Engineer: The site on organic hydroperoxide resistance protein OhrB poses a mixed chemical problem: a binder must accommodate a histidine-rich helix, an arginine among acidic residues, and an exposed strand edge.

The target sequence is: MTEKLLFTGKTHNTGGRNGGTKSSDGMLELKLAQPHPAAENLFGAAWSACYIGAIEVAAAQRKIKLPAGLAVDTEIDLNVNDGSYFLRARLNVSLPELDRDVAHELIHAAHAICPYSKATHGNIDVETNLV

The starting antibody Fv is: VH: QVQLVQSGAEVKKPGSSVKVSCKASGGTFSLHLISWVRQAPGQGLEYLGEVLAFFFIANYNKKFKGRVTITADKSTSTAYMELSSLRSEDTAVYYCARDDNLFSDDRGSFAYWGQGTMVTVSS VL: DVVMTQSPLSLPVTLGQPASISCRSSQSLVNQKGNNRLNWFQQRPGQSPRRLIYKASTRDSGVPDRFSGSGSGTDFTLKISRVEAEDVGVYYCMQDLKLQLTFGQGTKLEIK

The predicted pose of the binder on its target:
């Protein structure tokens, strides 16, 4: 059994209404200004990028050509119940022109490949919509 | 052996919502697509959408986008269909149906059907 | 959307005689694996639909062998070799190739 570390992302973050985030490599720099759901947007963006990559891996393994219009639109909800905060997610996946069976195969396989899907599975409610 | 049992008939007022359940027995629930189909009195069949419970993957008929929500609960082997903003033309029998196993080479759709749930929308 | 067109819409048949129902799709129903993604359903009066045929020609378990499906691409046929009283009902074709699943209008089979 051989585990291999591929990448480590490092960010410096300050909170609050006028906070921000910077990555140590200088490639990410964002303000976390209110009233925007910046944290939810960042979580969704990271997951969507991973998930698209996972779809590409699944398609390559099956020798399936992906449509030009492949896209993932992510919605991340911040919820509270009795002082306990939690997330819910919706991934809206566009796979134009793909047949139903192929679309289901790829979407299902991509959730098993994507590290973000694995990290959230069983912890929050996630809906995936074929749009 | 495989059986789909739906919740009972509903009478609803316009503008309200209805949620119909479909409990599956037999086989592996999470790896079969559960679909919803309706039939207005004297009319044909109309597809509403589907769900695969394992990763909660859904697909909807575009005609109903925004009014239909289809969900599944793996722990009870139950699928749900909720139709909002009800109108009189939503009066129909609502069926759930289950596909063959998604990963079977000999796969077809709507192998098993529920008994139907009559939803009546009247003022 | 894939349009599914059935003919005839009304089919009176004499007991013991053959019946034939046509289903035509607006585009090919052949998937990437070479299968025709067409299903046939029977709905007896007052009952839920029942699957008869899937993949255009594969008869479902427990369906009498007097029912057969044929066709490929855009043109499909359901045949009943000898109609029995219990065959009265409405027959639907359905494509499951595309995400927007669509049914034909239905064919009402009646005994003369």
């Amino acid at each position: 059994m051989t585990e291999k570390l591929l990448f480590t992302g490092k960010t410096h973050n300050t909170g609050g209404r006028n906070g921000g985030t910077k990555s140590s490599d200088g490639m990410l720099e964002l303000k976390l200004a209110q009233p925007h759901p910046a944290a939810e947007n960042l979580f969704g963006a990271a997951w969507s990028a991973c998930y698209i990559g996972a779809i590409e891996v699944a398609a390559a393994q099956r020798k399936i050509k992906l449509p030009a219009g492949l896209a993932v639109d992510t919605e991340i909800d911040l919820n509270v119940n009795d002082g306990s905060y939690f997330l819910r997610a919706r991934l809206n996946v566009s796979l134009p022109e793909l047949d139903r069976d192929v679309a289901h195969e790829l979407i299902h396989a991509a959730h098993a490949i994507c590290p973000y899907s694995k990290a959230t599975h069983g912890n929050i409610d996630v809906e995936t919509n074929l749009v | 052996q495989v059986q789909l049992v739906q919740s009972g008939a509903e009478v609803k007022k316009p503008g309200s919502s209805v949620k119909v359940s479909c409990k599956a027995s037999g086989g592996t629930f999470s790896l079969h697509l559960i679909s919803w189909v309706r039939q207005a009195p004297g009319q044909g069949l109309e597809y509403l959408g589907e769900v695969l419970a394992f990763f909660f993957i859904a697909n909807y008929n575009k005609k109903f986008k925004g009014r239909v929500t289809i969900t599944a609960d793996k722990s009870t082997s139950t699928a749900y269909m909720e139709l909002s903003s009800l109108r009189s033309e939503d009066t129909a029998v609502y069926y759930c149906a289950r596909d063959d196993n998604l990963f079977s080479d000999d796969r077809g759709s709507f192998a098993y059907w529920g008994q139907g749930t009559m939803v009546t929308v009247s003022s | 959307d894939v349009v599914m067109t059935q003919s005839p819409l009304s089919l009176p048949v004499t007991l013991g005689q053959p019946a034939s129902i046509s289903c035509r799709s607006s585009q090919s129903l052949v998937n990437q694996k070479g299968n025709n993604r067409l299903n046939w359903f029977q709905q007896r009066p007052g009952q839920s639909p029942r699957r008869l045929i899937y993949k255009a020609s594969t008869r479902d378990s427990g369906v009498p062998d007097r029912f057969s499906g044929s066709g490929s691409g855009t043109d499909f046929t359901l045949k009943i070799s000898r109609v029995e009283a219990e065959d009265v009902g409405v027959y639907y074709c359905m494509q499951d190739l595309k995400l927007q699943l669509t049914f034909g209008q239905g064919t009402k089979l009646e005994i003369k």

Analyst: All structures and binding effects here are model predictions, and experiments might show something different. Numbering runs sequentially along each chain. Antibody residues are marked heavy or light, and unmarked residues belong to the target.

Engineer: What does heavy F55W + A58L do in CDR-H2?

Analyst: Heavy F55 rests against H108, H111 and H121, while heavy A58 makes backbone hydrogen bonds with T128 and L130. The mutant is a far better predicted binder and becomes the best design so far. The tryptophan additionally reaches A112 and S117, and the leucine keeps the backbone bonds while contacting E127. Broader packing probably helps, though the credit cannot be divided.

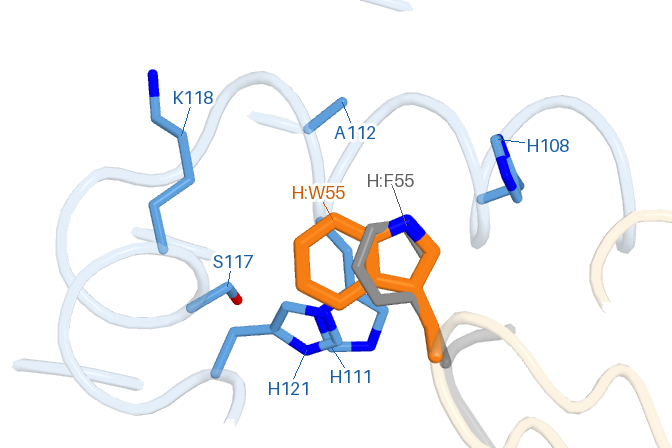
Heavy F55W near H108, H111, S117 and H121, with the old side chain gray, the new one orange and target residues blue. Each close-up shows one of several predicted models, with close polar atoms joined by dashes; the discussion ignores those that don't recur across predictions.

Engineer: How about heavy L33I in CDR-H1?

Analyst: Heavy L33 lies against H104. Predicted binding is about the same, so the substitution is set aside. Isoleucine touches the same histidine, suggesting that either aliphatic shape fits.

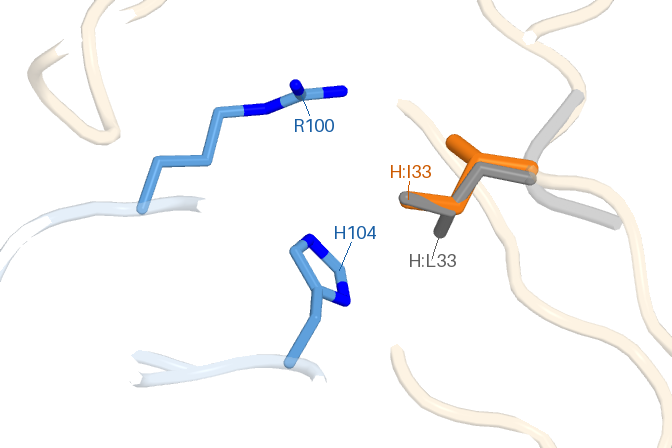
Heavy L33I beside R100 and H104.

Engineer: What happens with heavy F54S in CDR-H2?

Analyst: Heavy F54 only grazes H108 and H121. Serine is predicted to stabilize the complex and is carried forward. It hydrogen-bonds to H108, while heavy W55 trades contact with A112 for K118. A small polar partner seems to suit this histidine better than a loosely placed ring.

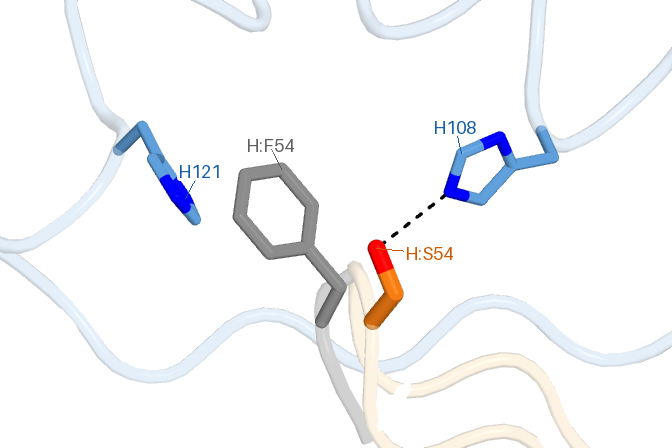
Heavy F54S with H108 and H121.

Engineer: And heavy F103R in CDR-H3?

Analyst: Heavy F103 leans on H108. There is no clear predicted change, and phenylalanine stays. Arginine finds no lasting partner, and light K33 loses its salt bridge to E105. The contacts do not explain why these losses are tolerated.

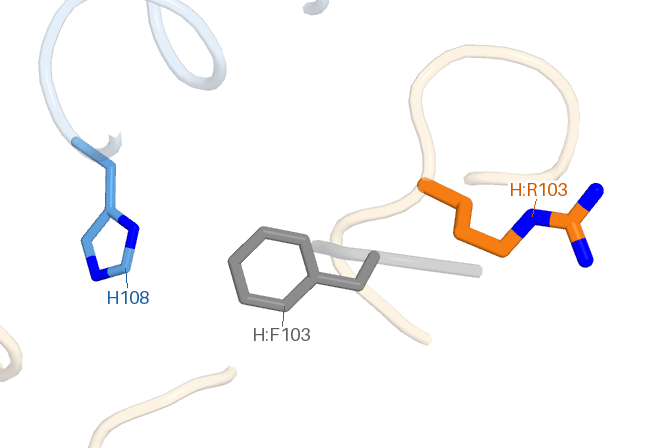
Heavy F103R next to H108.

Engineer: What comes of heavy E50D + light N31R?

Analyst: Heavy E50 in CDR-H2 forms a salt bridge with R100 and a hydrogen bond with H104. Light N31 in CDR-L1 hydrogen-bonds to D101. The pair gives a large predicted loss and is dropped. Its binding geometry is too uncertain to describe. Aspartate may be too short, or arginine may crowd the region around R100.

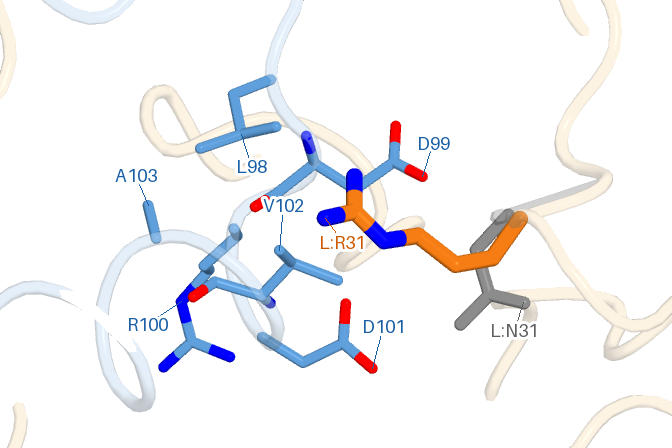
Light N31R, overlaid on the earlier design's pose, near D99, R100 and D101.

Engineer: How does heavy W55V fare?

Analyst: Heavy W55 spans H108, H111, S117, K118 and H121. The mutant is a poorer predicted binder, so tryptophan remains. Valine reaches only H108 and H111, which suggests that this patch needs a broad side chain to cover it.

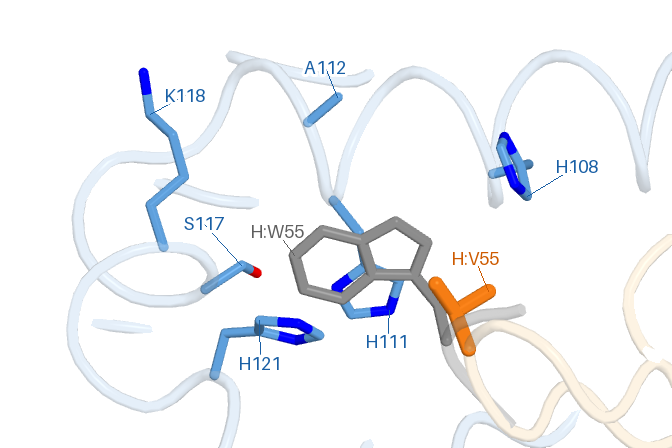
Heavy W55V among H108, H111, S117, K118 and H121.

Engineer: What about heavy R107G + light K33D?

Analyst: Heavy R107 in CDR-H3 and light K33 in CDR-L1 both form salt bridges with E105, and the arginine also bonds to the D101 backbone. The pair is predicted to destabilize the complex and is not kept. Neither new residue holds a steady contact. Removing two positive charges and adding a negative one probably suits this acidic patch poorly.

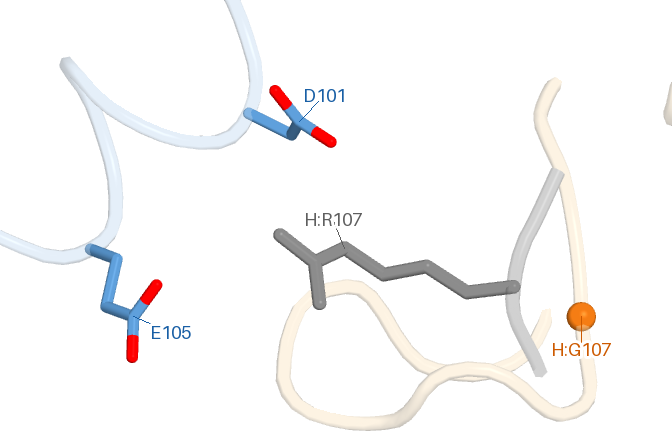
Heavy R107G beside D101 and E105.

Engineer: Suppose the isoleucine returns, in heavy L33I + F56N?

Analyst: Heavy L33 touches H104, while heavy F56 in CDR-H2 lies on E127 and pairs with the T128 backbone. This is a predicted gain, and both substitutions join the best design so far. Isoleucine still meets H104. Asparagine keeps the T128 pairing and adds a hydrogen bond to the V126 backbone. Since heavy L33I alone is neutral in an earlier background, that extra bond along the strand is the likelier cause.

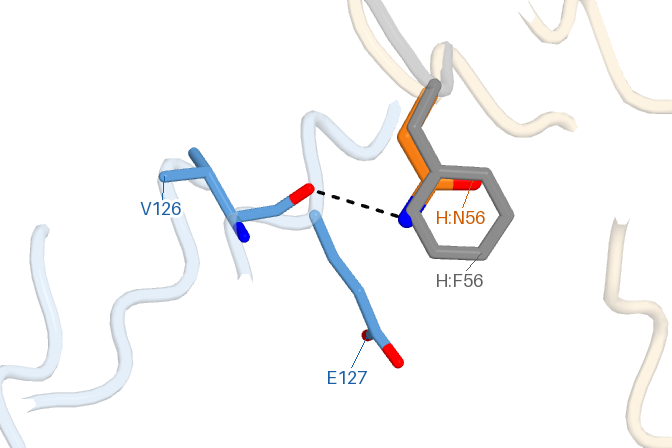
Heavy F56N alongside V126 and E127.

Engineer: What does light L101Q do in CDR-L3?

Analyst: Light L101 sits against R100. Predicted binding holds level, and leucine is retained. Glutamine also lies against R100, so this contact apparently need not be strictly hydrophobic.

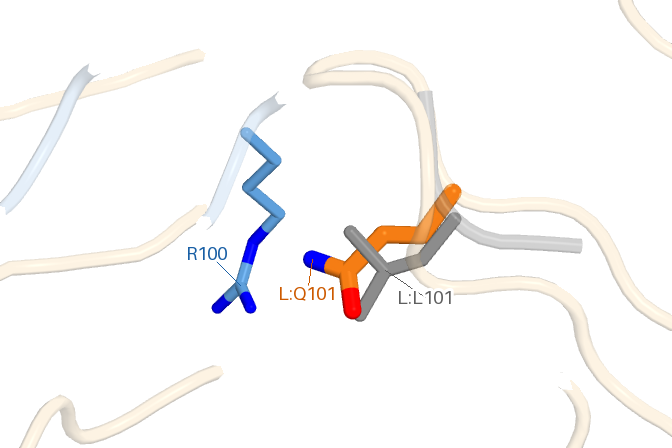
Light L101Q next to R100.

Engineer: And heavy I57L + light D96N?

Analyst: Heavy I57 in CDR-H2 nestles between helix and strand, touching I107, H108, T128 and L130. Light D96 in CDR-L3 just brushes R100. This mutant is a far poorer predicted binder and is discarded. No reliable arrangement emerges for it. Leucine's different branching may fit badly, or losing a negative charge near R100 may matter.

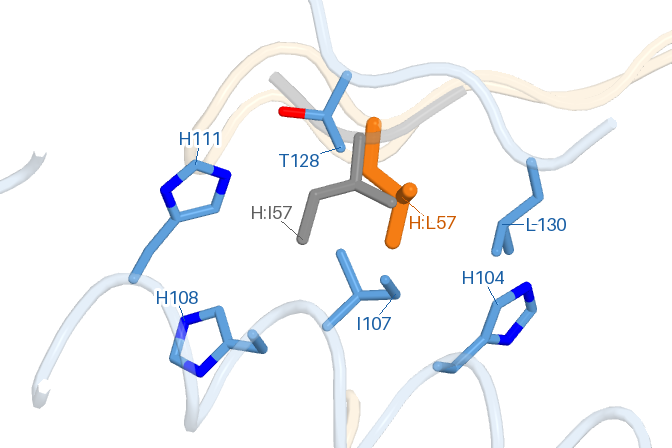
Heavy I57L among I107, H108, T128 and L130.

Engineer: What follows from heavy I33E + L58K?

Analyst: Heavy I33 contacts H104, and heavy L58 contacts E127 while pairing with the target backbone. The result is a predicted loss, so neither is adopted. Glutamate hydrogen-bonds to H104 and lysine forms a salt bridge with E127, but heavy E50 loses its own bond to H104. The two glutamates may compete, and the new polar contacts may not repay the cost of shedding water.

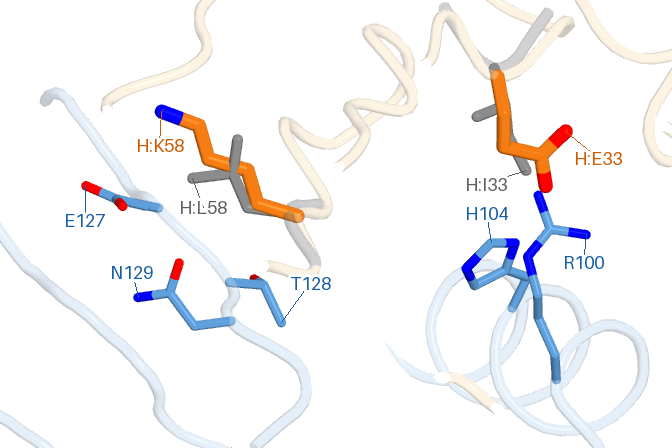
Heavy I33E + L58K with R100, H104, E127 and T128.

Engineer: How does heavy L58D + light L99W turn out?

Analyst: Heavy L58 lies along the strand at E127, and light L99 in CDR-L3 touches R100 and L130. Together the substitutions are predicted to destabilize the complex greatly, and both leucines stay. The mutant has no dependable placement, so any reason is tentative: aspartate could repel E127, and tryptophan could be too bulky.

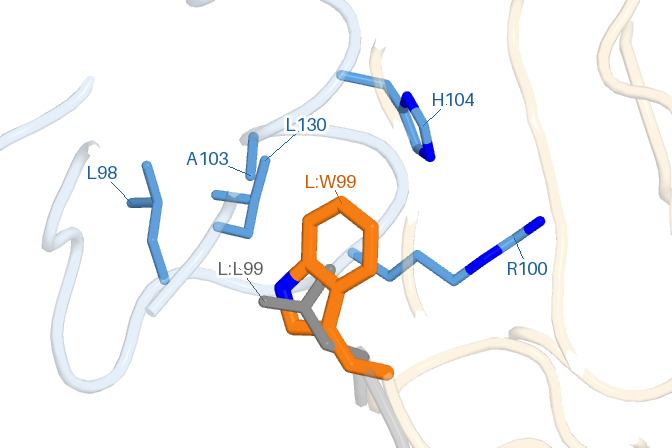
Light L99W near R100, H104 and L130.

Engineer: What about light Q32Y in CDR-L1?

Analyst: Light Q32 touches D99 and V102, and its backbone hydrogen-bonds to D99. The prediction is essentially unchanged, so glutamine remains. Tyrosine contacts I64 and V102 and bonds to E105, but gives up D99, plausibly an even trade.

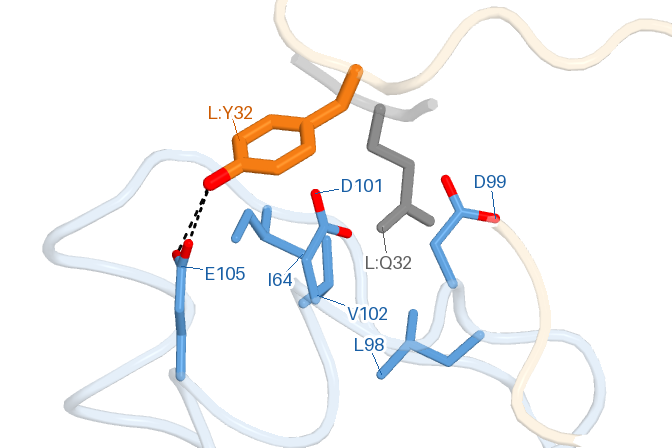
Light Q32Y among I64, D99, V102 and E105.

Engineer: What if an acid moves within CDR-H3, through heavy D99S + S109E?

Analyst: Heavy D99 forms a salt bridge with R100, and heavy S109 hydrogen-bonds to it. The mutant is a comparable predicted binder and is not carried forward. The new serine has no stable contact, while the glutamate takes over the salt bridge. R100 seems to accept a countercharge from either position.

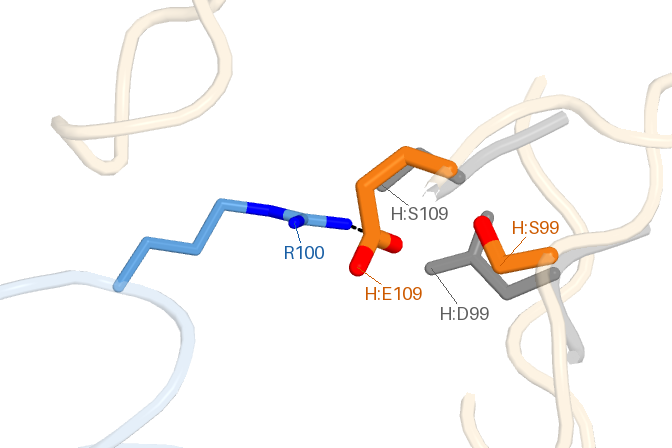
Heavy D99S + S109E around R100.

Engineer: And heavy E50K + light K33L?

Analyst: Heavy E50 engages R100 and H104, while light K33 now pairs with both D101 and E105. The predicted loss is large, and the pair is rejected. The new lysine touches H104 but puts positive charge near R100, and the leucine has no steady partner. Repulsion and lost salt bridges probably both contribute.

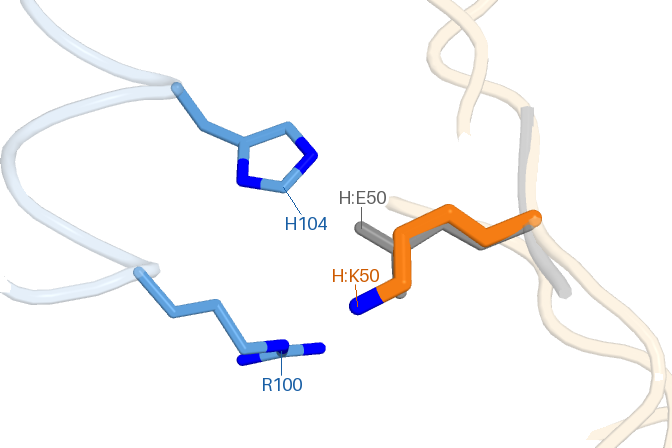
Heavy E50K beside R100 and H104.

Engineer: What is the effect of heavy L58Y + light K33N?

Analyst: Heavy L58 rests on E127, and light K33 bridges to D101 and E105. This is a much poorer predicted binder, leaving the best design so far unchanged. Tyrosine preserves the E127 contact and backbone pairing, whereas asparagine loses both salt bridges. That points toward the missing lysine, although a cost from tyrosine cannot be excluded.

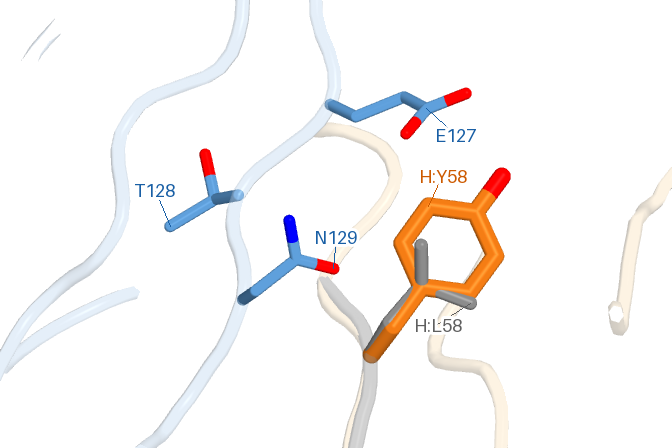
Heavy L58Y alongside E127, T128 and N129.

Engineer: How about heavy R107Y + light L97H?

Analyst: Heavy R107 now forms salt bridges with D101 and E105. Light L97 in CDR-L3 touches D99 and pairs with the R100 backbone. The mutant is a better predicted binder, and both substitutions are kept. Tyrosine hydrogen-bonds to R100 and lies against D101, while histidine preserves the leucine's contacts. Light Q32 also gains contact with K65. A neutral ring may suit the mixed charges here, but neither substitution is assessed alone.

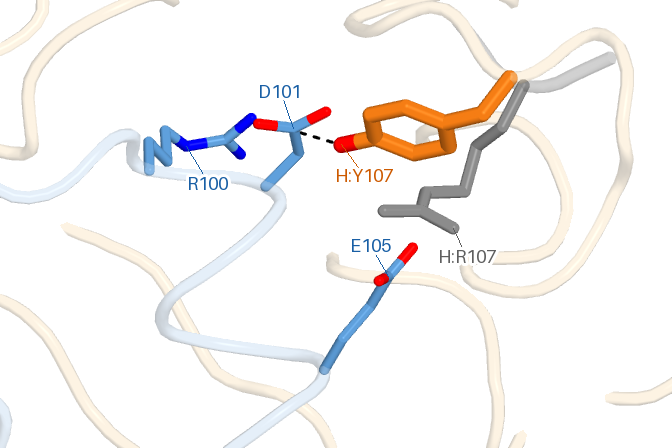
Heavy R107Y with R100, D101 and E105.

Engineer: Which design is best overall?

Analyst: The one carrying heavy L33I + F54S + F55W + F56N + A58L + R107Y and light L97H. It is a far better predicted binder than the start, with a confidently modelled interface.

Its sequence is: VH: QVQLVQSGAEVKKPGSSVKVSCKASGGTFSLHIISWVRQAPGQGLEYLGEVLASWNILNYNKKFKGRVTITADKSTSTAYMELSSLRSEDTAVYYCARDDNLFSDDYGSFAYWGQGTMVTVSS VL: DVVMTQSPLSLPVTLGQPASISCRSSQSLVNQKGNNRLNWFQQRPGQSPRRLIYKASTRDSGVPDRFSGSGSGTDFTLKISRVEAEDVGVYYCMQDHKLQLTFGQGTKLEIK

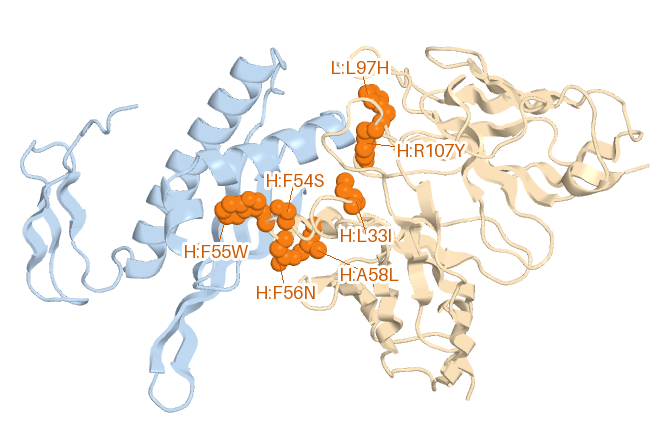
The whole final complex, with the target pale blue, the binder pale orange and side chains that differ from the start as orange spheres.

Engineer: What does this target want from a binder?

Analyst: The predictions favor a CDR-H2 that grips both helix and strand. Against the histidines, that means a small hydrogen-bonding residue at heavy 54 and a broad aromatic at heavy 55. Along the strand, they favor backbone pairing through heavy N56 and heavy L58, with heavy I57 packed between the two surfaces.

Around R100, they favor glutamate at heavy 50, a second acid from CDR-H3, and leucine at light 99. Heavy Y107 with light H97 suits the start of the helix, and lysine at light 33 complements its acidic side. Heavy 103, light 32 and light 101 appear more tolerant.

The predictions discourage shrinking heavy 55, shortening or reversing the acid at heavy 50, removing the charge at light 33, and disturbing heavy I57 or light L99. Only the first of those warnings rests on a single substitution, while the rest come from pairs. An added salt bridge does not by itself ensure a predicted gain.